Nanobody design against a Paraburkholderia recombinase

The target was a recombinase family protein from Paraburkholderia, possibly a single domain of it, and the binder was a nanobody (VHH).

Target sequence: MATGKRIGYARVSTEEQHLDLQLAALEAYGCDRVYSDHGISGGRFDRPGLRAALAAARTGSTLVVWRLDRLGRSLSDLATLVGNLGQRGVRIVSLTESLDTGSASGRFTFHMLAALAEFERG

Starting nanobody: QVQLQESGGGSVQAGGSLTLSCAASGYTYRTLAIGWFRQAPGKENEGVAAIIIASGGTTYADSVKGRFTISRDNAKDTVYLRMNSLKPEDTAIYYCASLVVYPNSVGFTQYWGQGTQVTVSS

Structure prediction before any mutation:
């Protein structure tokens, strides 16, 4: 029986108007708690909602986002984040991409993205 | 939109070889990777091999490393999966898939072919 929870994360910039769509999708998925960041670009600066979501995600938890780009705009940062969460036993689900690191195909897709991120760094 | 057509499936005896082809059309410059996934009866979909379009870099599932080789025709949008030393457990429907990324994003879409059956008899 899983002790972790489904932890949702949502983010919009000041120019996006679809936070309610993200929250609705996260609620329909059945997230136990949802954290959000408002008025911040997809960069890494000043994302207290993401920090809170990551802190709430424990072994057995699932981190749920509407799209992968809610977690940032860098493939290398995403690959690092996913790897770290996997080592902690935290599964990641992205609803729009239908990606789930709890599945073999989802893990393989993340390996492809990580390889691309390494190439883009070089 | 991207359209994918697999061919080359069939039946072979264990130890044999088979080459699958994936012809793709409707590509945009945002196609990051093309790969192969497979699904055996009663098992989940799993990644097999992929090639990164920009770099030519390849990745393989551990279960097929050293036996399968993915390659791409430089002049065409065709990707090949050469399968050597086939085993009964390689029996599955093999799907070609392409990974297409949104600009300025880590978000992506996967397009799937219809699948081609590979049967390996002992």
């Amino acid at each position: 029986m899983a002790t972790g929870k489904r932890i949702g994360y949502a983010r919009v910039s000041t120019e996006e108007q679809h936070l309610d769509l993200q929250l609705a999708a996260l609620e329909a998925y059945g997230c136990d708690r949802v954290y959000s960041d408002h008025g911040i670009s997809g960069g890494r600066f000043d994302r207290p909602g993401l920090r809170a979501a990551l802190a709430a995600a424990r072994t057995g938890s699932t981190l749920v986002v509407w799209r992968l780009d809610r977690l940032g705009r860098s493939l290398s940062d995403l690959a690092t984040l996913v790897g770290n969460l996997g080592q902690r036993g935290v599964r990641i689900v992205s609803l729009t991409e239908s990606l789930d690191t709890g599945s073999a195909s989802g893990r393989f897709t993340f390996h492809m993205l990580a390889a691309l991120a390494e190439f883009e760094r070089g | 939109q991207v359209q994918l057509q697999e061919s080359g499936g069939g039946s072979v005896q264990a130890g044999g070889s088979l080459t699958l082809s994936c012809a793709a059309s409707g590509y945009t410059y945002r196609t990051l990777a093309i790969g192969w996934f497979r699904q055996a009866p009663g098992k989940e979909n799993e990644g097999v091999a992929a090639i990164i379009i920009a770099s030519g870099g390849t990745t393989y599932a551990d279960s097929v490393k050293g036996r399968f080789t993915i390659s791409r025709d430089n002049a065409k949008d065709t990707v090949y999966l050469r399968m050597n030393s086939l085993k009964p457990e390689d029996t599955a429907i093999y799907y070609c898939a392409s990974l297409v990324v949104y600009p300025n994003s880590v978000g992506f879409t996967q397009y799937w072919g219809q699948g081609t059956q590979v049967t390996v008899s002992s």

The site lay along a largely hydrophobic helical stretch of the target, from A104 to F119, and an adjoining patch around L68, D69, R73 and E97. Numbering runs sequentially along each chain, with no antibody scheme. All structures and binding outcomes here were computed, not measured.

At the start, the binder's CDR2 lay against target F108, M112 and F119, and its CDR3 reached the adjoining patch. Framework residues F37 and E44 met the helix near target A104 and S105. Every change below is to the binder, and each variant was compared with the working design, the best up to that point.

1. Predicted affinity after A50V and V106D: sharply reduced. The variant had no reliable pose. Binder A50 in CDR2 had rested on target F108 and M112, and binder V106 in CDR3 on target D69, R73 and S74. Valine may have crowded the first spot, or aspartate may have been repelled by D69, but the two effects could not be separated.

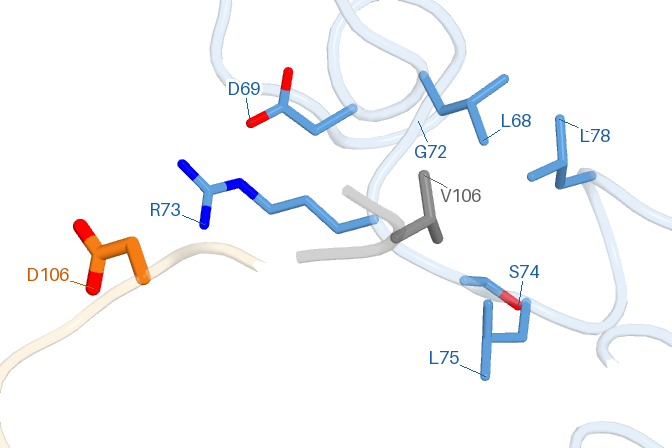
V106D laid onto the earlier design's pose near target D69, R73 and S74, with the old side chain gray, the new one orange and target residues blue. Dashes in these pictures mark polar contacts in a single prediction; some don't hold up in repeat predictions, and the text doesn't count them.

2. I52R with F108H likely made the binder much looser than the working design. No dependable complex emerged. Binder I52 in CDR2 had only grazed target M112 and L116, while binder F108 in CDR3 had sat among target L68, E97, L99, T109 and L113. Both changes brought polar groups to mostly hydrophobic surfaces, so either could have been costly.

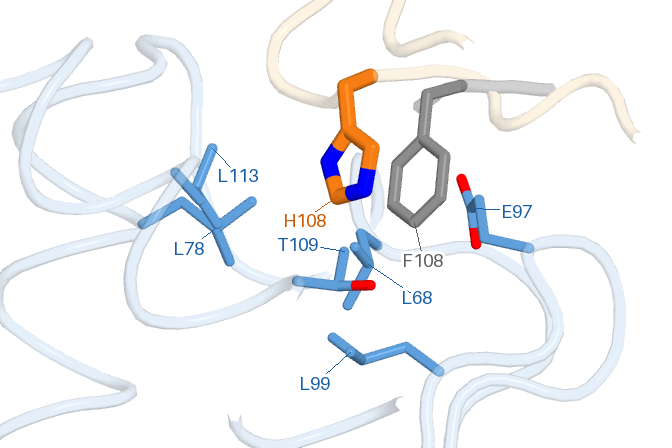
F108H with target L68, E97, L99, T109 and L113.

3. Summary for S55T and F108S: a large predicted setback. The model could not place this variant with confidence. Binder S55 in CDR2 had touched target F119, and threonine added only a methyl group there. Losing the binder's F108 ring from its leucine-lined pocket seemed the likelier cause, though it was not tested alone here.

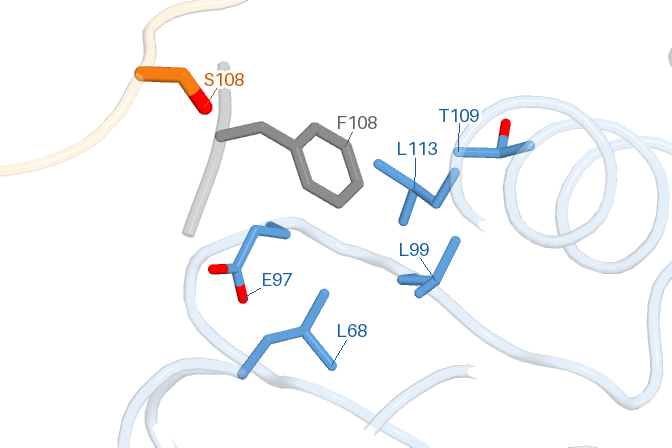
F108S laid onto the earlier design's pose, with target L68, L99 and L113.

4. Bottom line on L32Y and Q110G: much poorer modelled binding. The pose was again uncertain. Binder L32 in CDR1 had leaned on target L116, and binder Q110 in CDR3 had just brushed target T109 and M112. Tyrosine might have been too bulky, or glycine might have loosened the loop.

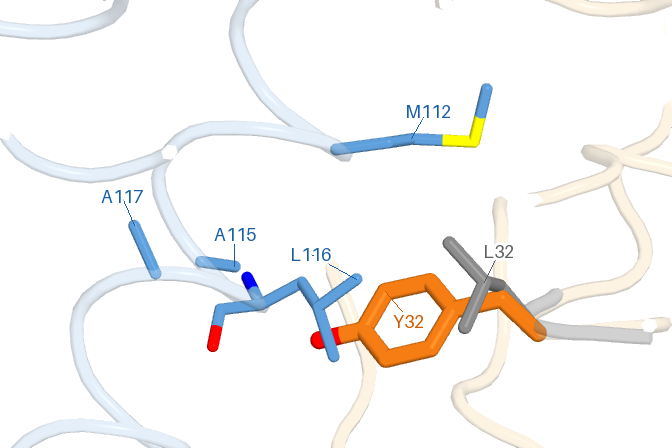
L32Y laid onto the earlier design's pose, with target M112, A115 and L116.

5. Computed affinity after G107K and F108H: greatly reduced. Binder G107 in CDR3 had lain at the edge of contact with target D69 and E97. Lysine could in principle pair with those acids, but no credible pose formed to show it. With the neighbouring phenylalanine also replaced, lysine's own effect remained unknown.

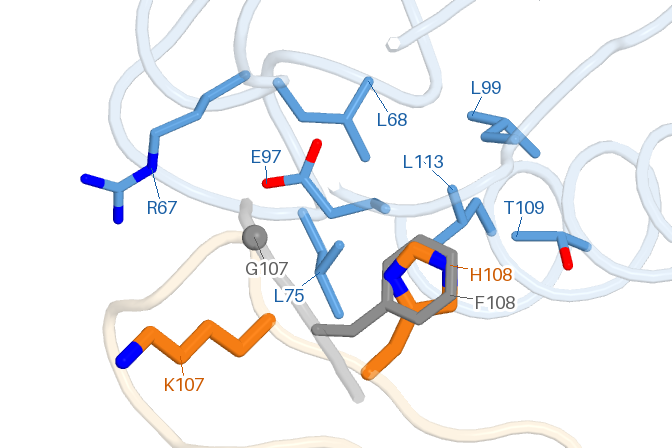
F108H and G107K with target R67, L68, E97, L99 and L113.

6. S55V with F108H was predicted to make the binder far looser. It too lacked a trustworthy pose. Valine was a reasonable chemical match for target F119, whereas histidine was smaller and more polar than the phenylalanine it replaced among the target's leucines. Suspicion fell on F108H, which this variant shared with variants 2 and 5.

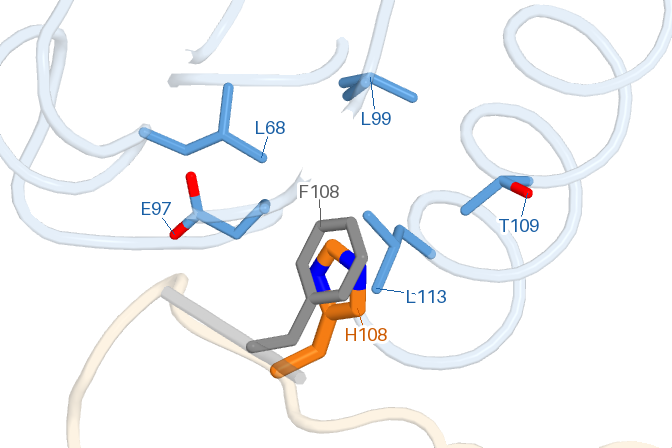
F108H with target L68, L99, T109 and L113.

7. Summary for T59M: a predicted improvement. Binder T59 in CDR2 had touched only target F108. Methionine kept that contact and extended to target H111 and M112, while binder I52 gained contact with target A115. The longer, flexible, nonpolar side chain probably covered helix surface that threonine could not reach. This became the working design.

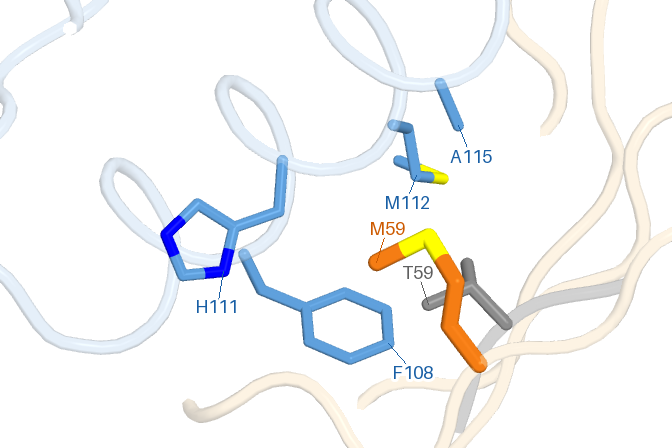
T59M with target F108, H111, M112 and A115.

8. Bottom line on S55V and V106H: poorer predicted binding. Binder V55 stayed on target F119, as serine had, and binder I52 settled against target M112. In the working design, binder V106 had rested against target D69, which histidine hardly reached. That weakened CDR3 contact was a plausible cause of the loss.

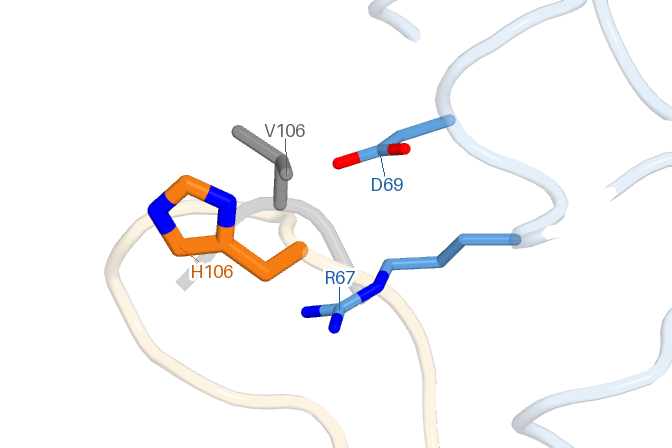
V106H with target R67 and D69.

9. Modelled affinity after A50L and L99M: sharply reduced. Binder L50 met target F108 and M112, as alanine had. In CDR3, binder L99 had touched target L113, but methionine lay on target M112 instead. Binder A33 also gained contact with M112, while binder E44 lost its packing against target A104. The larger side chain at 50 may have shifted the binder along the helix.

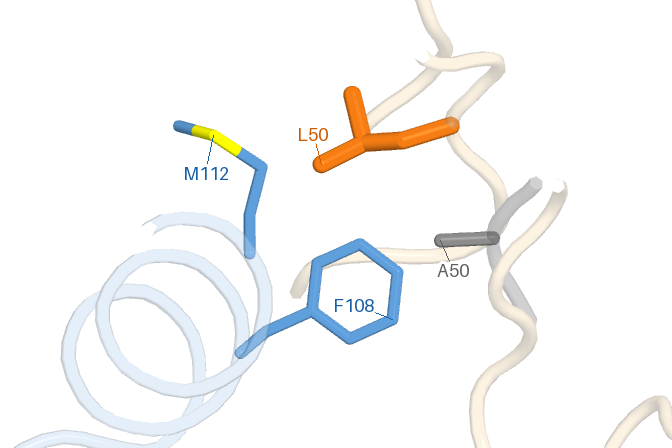
A50L with target F108 and M112.

10. A33W with V106H likely made the binder looser than the working design. In CDR1, tryptophan turned binder A33's glancing touch on target M112 into full contact. Binder H106 lay against target R73 where valine had met D69, and binder F108 gained target L75. These contacts did not explain the decline, although V106H had also been present in variant 8.

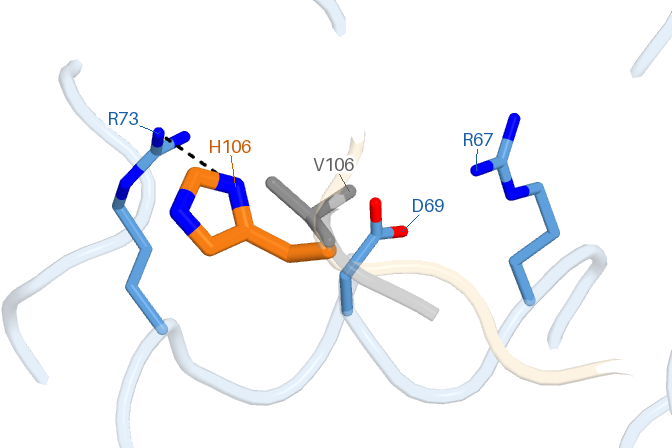
V106H with target R67, D69 and R73.

11. Summary for L32V and V106P: a computed improvement. Binder V32 kept leucine's contact with target L116. Where binder V106 had met only target D69, proline nestled against L68, D69, R73, S74 and L78. Its compact ring may have fitted this patch while stiffening CDR3, although neither change was tested alone. Both were carried into the working design.

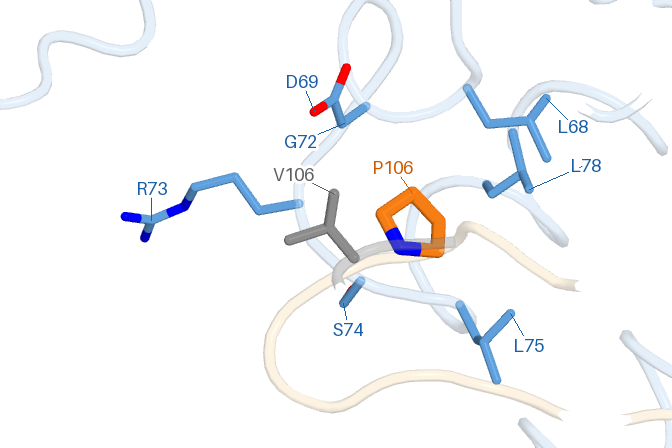
V106P, with the old binder laid onto the new pose, near target L68, D69, R73, S74 and L78.

12. Bottom line on A50L and S55R: much poorer predicted binding. No convincing pose was found. Leucine again added bulk where binder A50 faced target F108 and M112, and arginine put a long, charged side chain where binder S55 had touched target F119. Either could have disturbed the seating of CDR2.

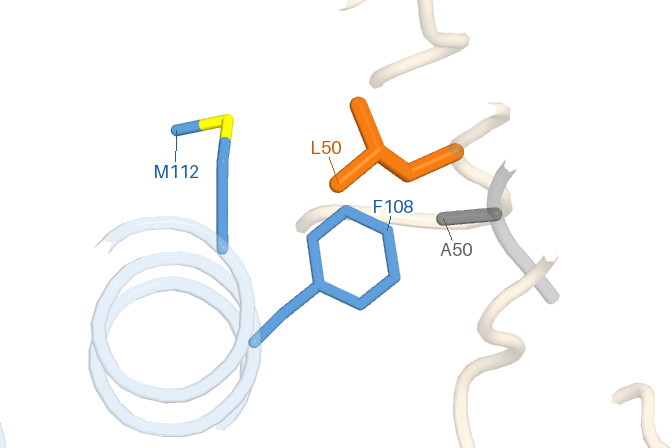
A50L with target F108 and M112.

13. Predicted affinity after A54K and S55V: essentially unchanged. Both CDR2 positions contacted target F119 before and after. Binder F37 gained contact with target M112, while binder L99 lost it. This end of the interface appeared tolerant, perhaps because lysine could lay its carbon chain on the ring and keep its charge in solvent. The changes were not kept.

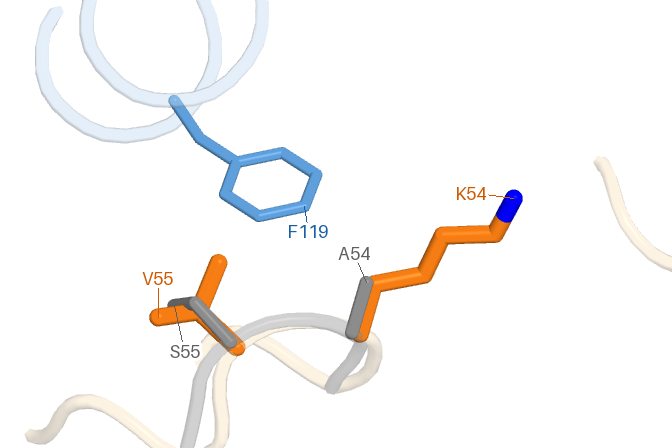
S55V and A54K with target F119.

14. A50L alone likely made the binder far looser than the working design. With no other change present, the binder lost its well-defined pose, so leucine was sufficient to do the damage. The space against target F108 and M112 apparently suited alanine but little more, a reading that also fitted variants 1, 9 and 12.

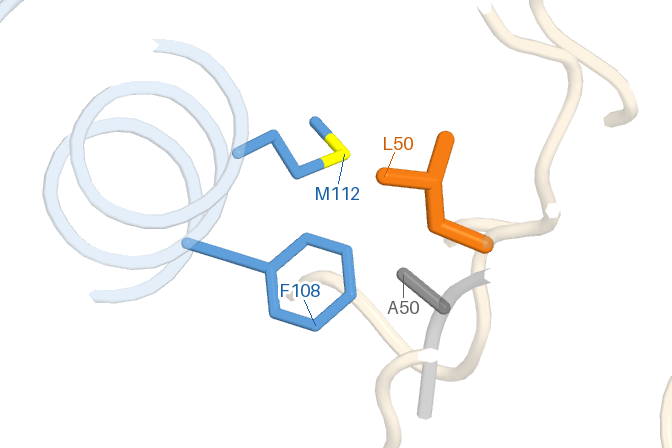
A50L with target F108 and M112.

15. Summary for V32D and G107S: a predicted improvement. Binder D32 still contacted target L116, with no evident benefit from its charge. Binder G107 had scarcely touched target E97, but serine hydrogen-bonded to E97 and to the backbone of target D69, and lay against target R67. Binder I52 also gained target L116, and binder P106 gained target L75. The hydrogen bonds offered the clearest explanation, though serine's share was not isolated. Both changes entered the working design.

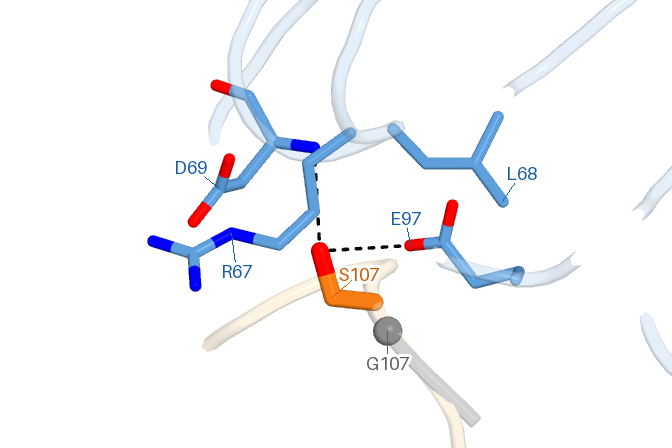
G107S with target R67, L68, D69 and E97.

16. Bottom line on P106G and F108H: poorer modelled binding. Binder P106 had fitted against target L68, D69, G72 to L75 and L78, and glycine kept only faint contact with part of that patch. Binder H108 retained target E97, L99 and L113 but lost L68 and T109. New contacts from binder V101 to target L75 and binder S105 to target D69 apparently did not compensate.

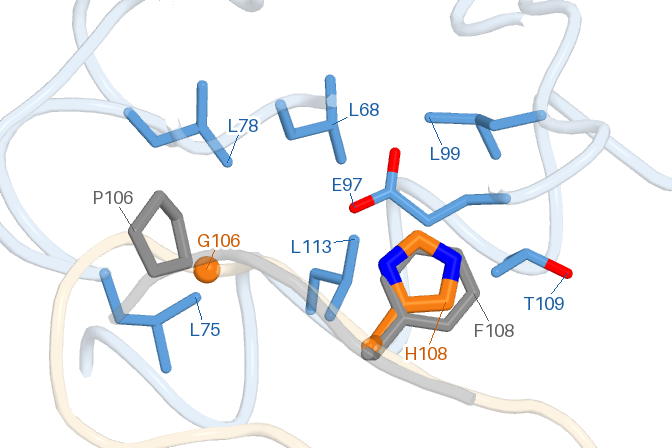
F108H and P106G with target L68, L75, L78, E97, L99 and L113.

17. Computed affinity after F108A: reduced. Where the binder's phenylalanine had filled the pocket, alanine only skimmed target L68, E97 and L113. Binder P106 also lost target L68, and binder S107 lost both target R67 and its hydrogen bond to the D69 backbone, although binder V101 gained target L116. The ring therefore seemed to hold its CDR3 neighbours in place as well as supplying its own contacts.

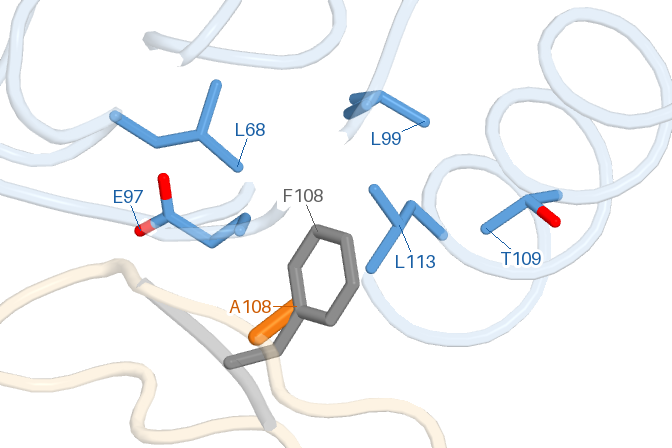
F108A with target L68, E97, L99, T109 and L113.

The best design overall was variant 15, which differed from the start by L32D, T59M, V106P and G107S. It had a confidently modelled interface and was predicted to bind far better than the starting nanobody.

Final nanobody: QVQLQESGGGSVQAGGSLTLSCAASGYTYRTDAIGWFRQAPGKENEGVAAIIIASGGTMYADSVKGRFTISRDNAKDTVYLRMNSLKPEDTAIYYCASLVVYPNSPSFTQYWGQGTQVTVSS

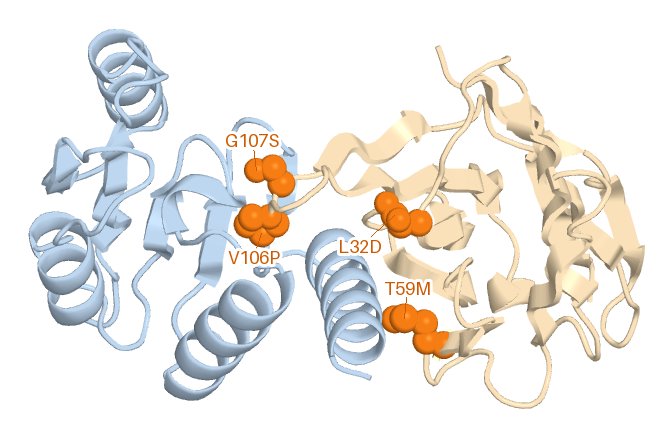
The whole final complex, with the target pale blue, the binder pale orange and the side chains that differ from the start as orange spheres.

In CDR3, the predictions favored a large hydrophobic ring at binder 108, reaching target L68, L99 and L113. Every variant that replaced this phenylalanine with histidine, serine or alanine fared worse. Beside it, they favored compact proline at 106 against the target's L68 to L78 patch, and a small hydrogen-bonding serine at 107 facing target E97 and the D69 backbone. Each of those arrived with a change at binder 32, so their individual value was less certain.

Along the target helix, the predictions favored a small alanine at binder 50 and a long, nonpolar methionine at 59, both against target F108 and M112. Binder I52 and L99 added hydrophobic contact, while framework F37, E44 and N45 held the end near target A104 and S105. Binder 32, 54 and 55, facing target L116 and F119, appeared more permissive. The main things to avoid were added bulk at binder 50 and loss of the phenylalanine at binder 108, with weaker evidence against histidine, aspartate or glycine at 106.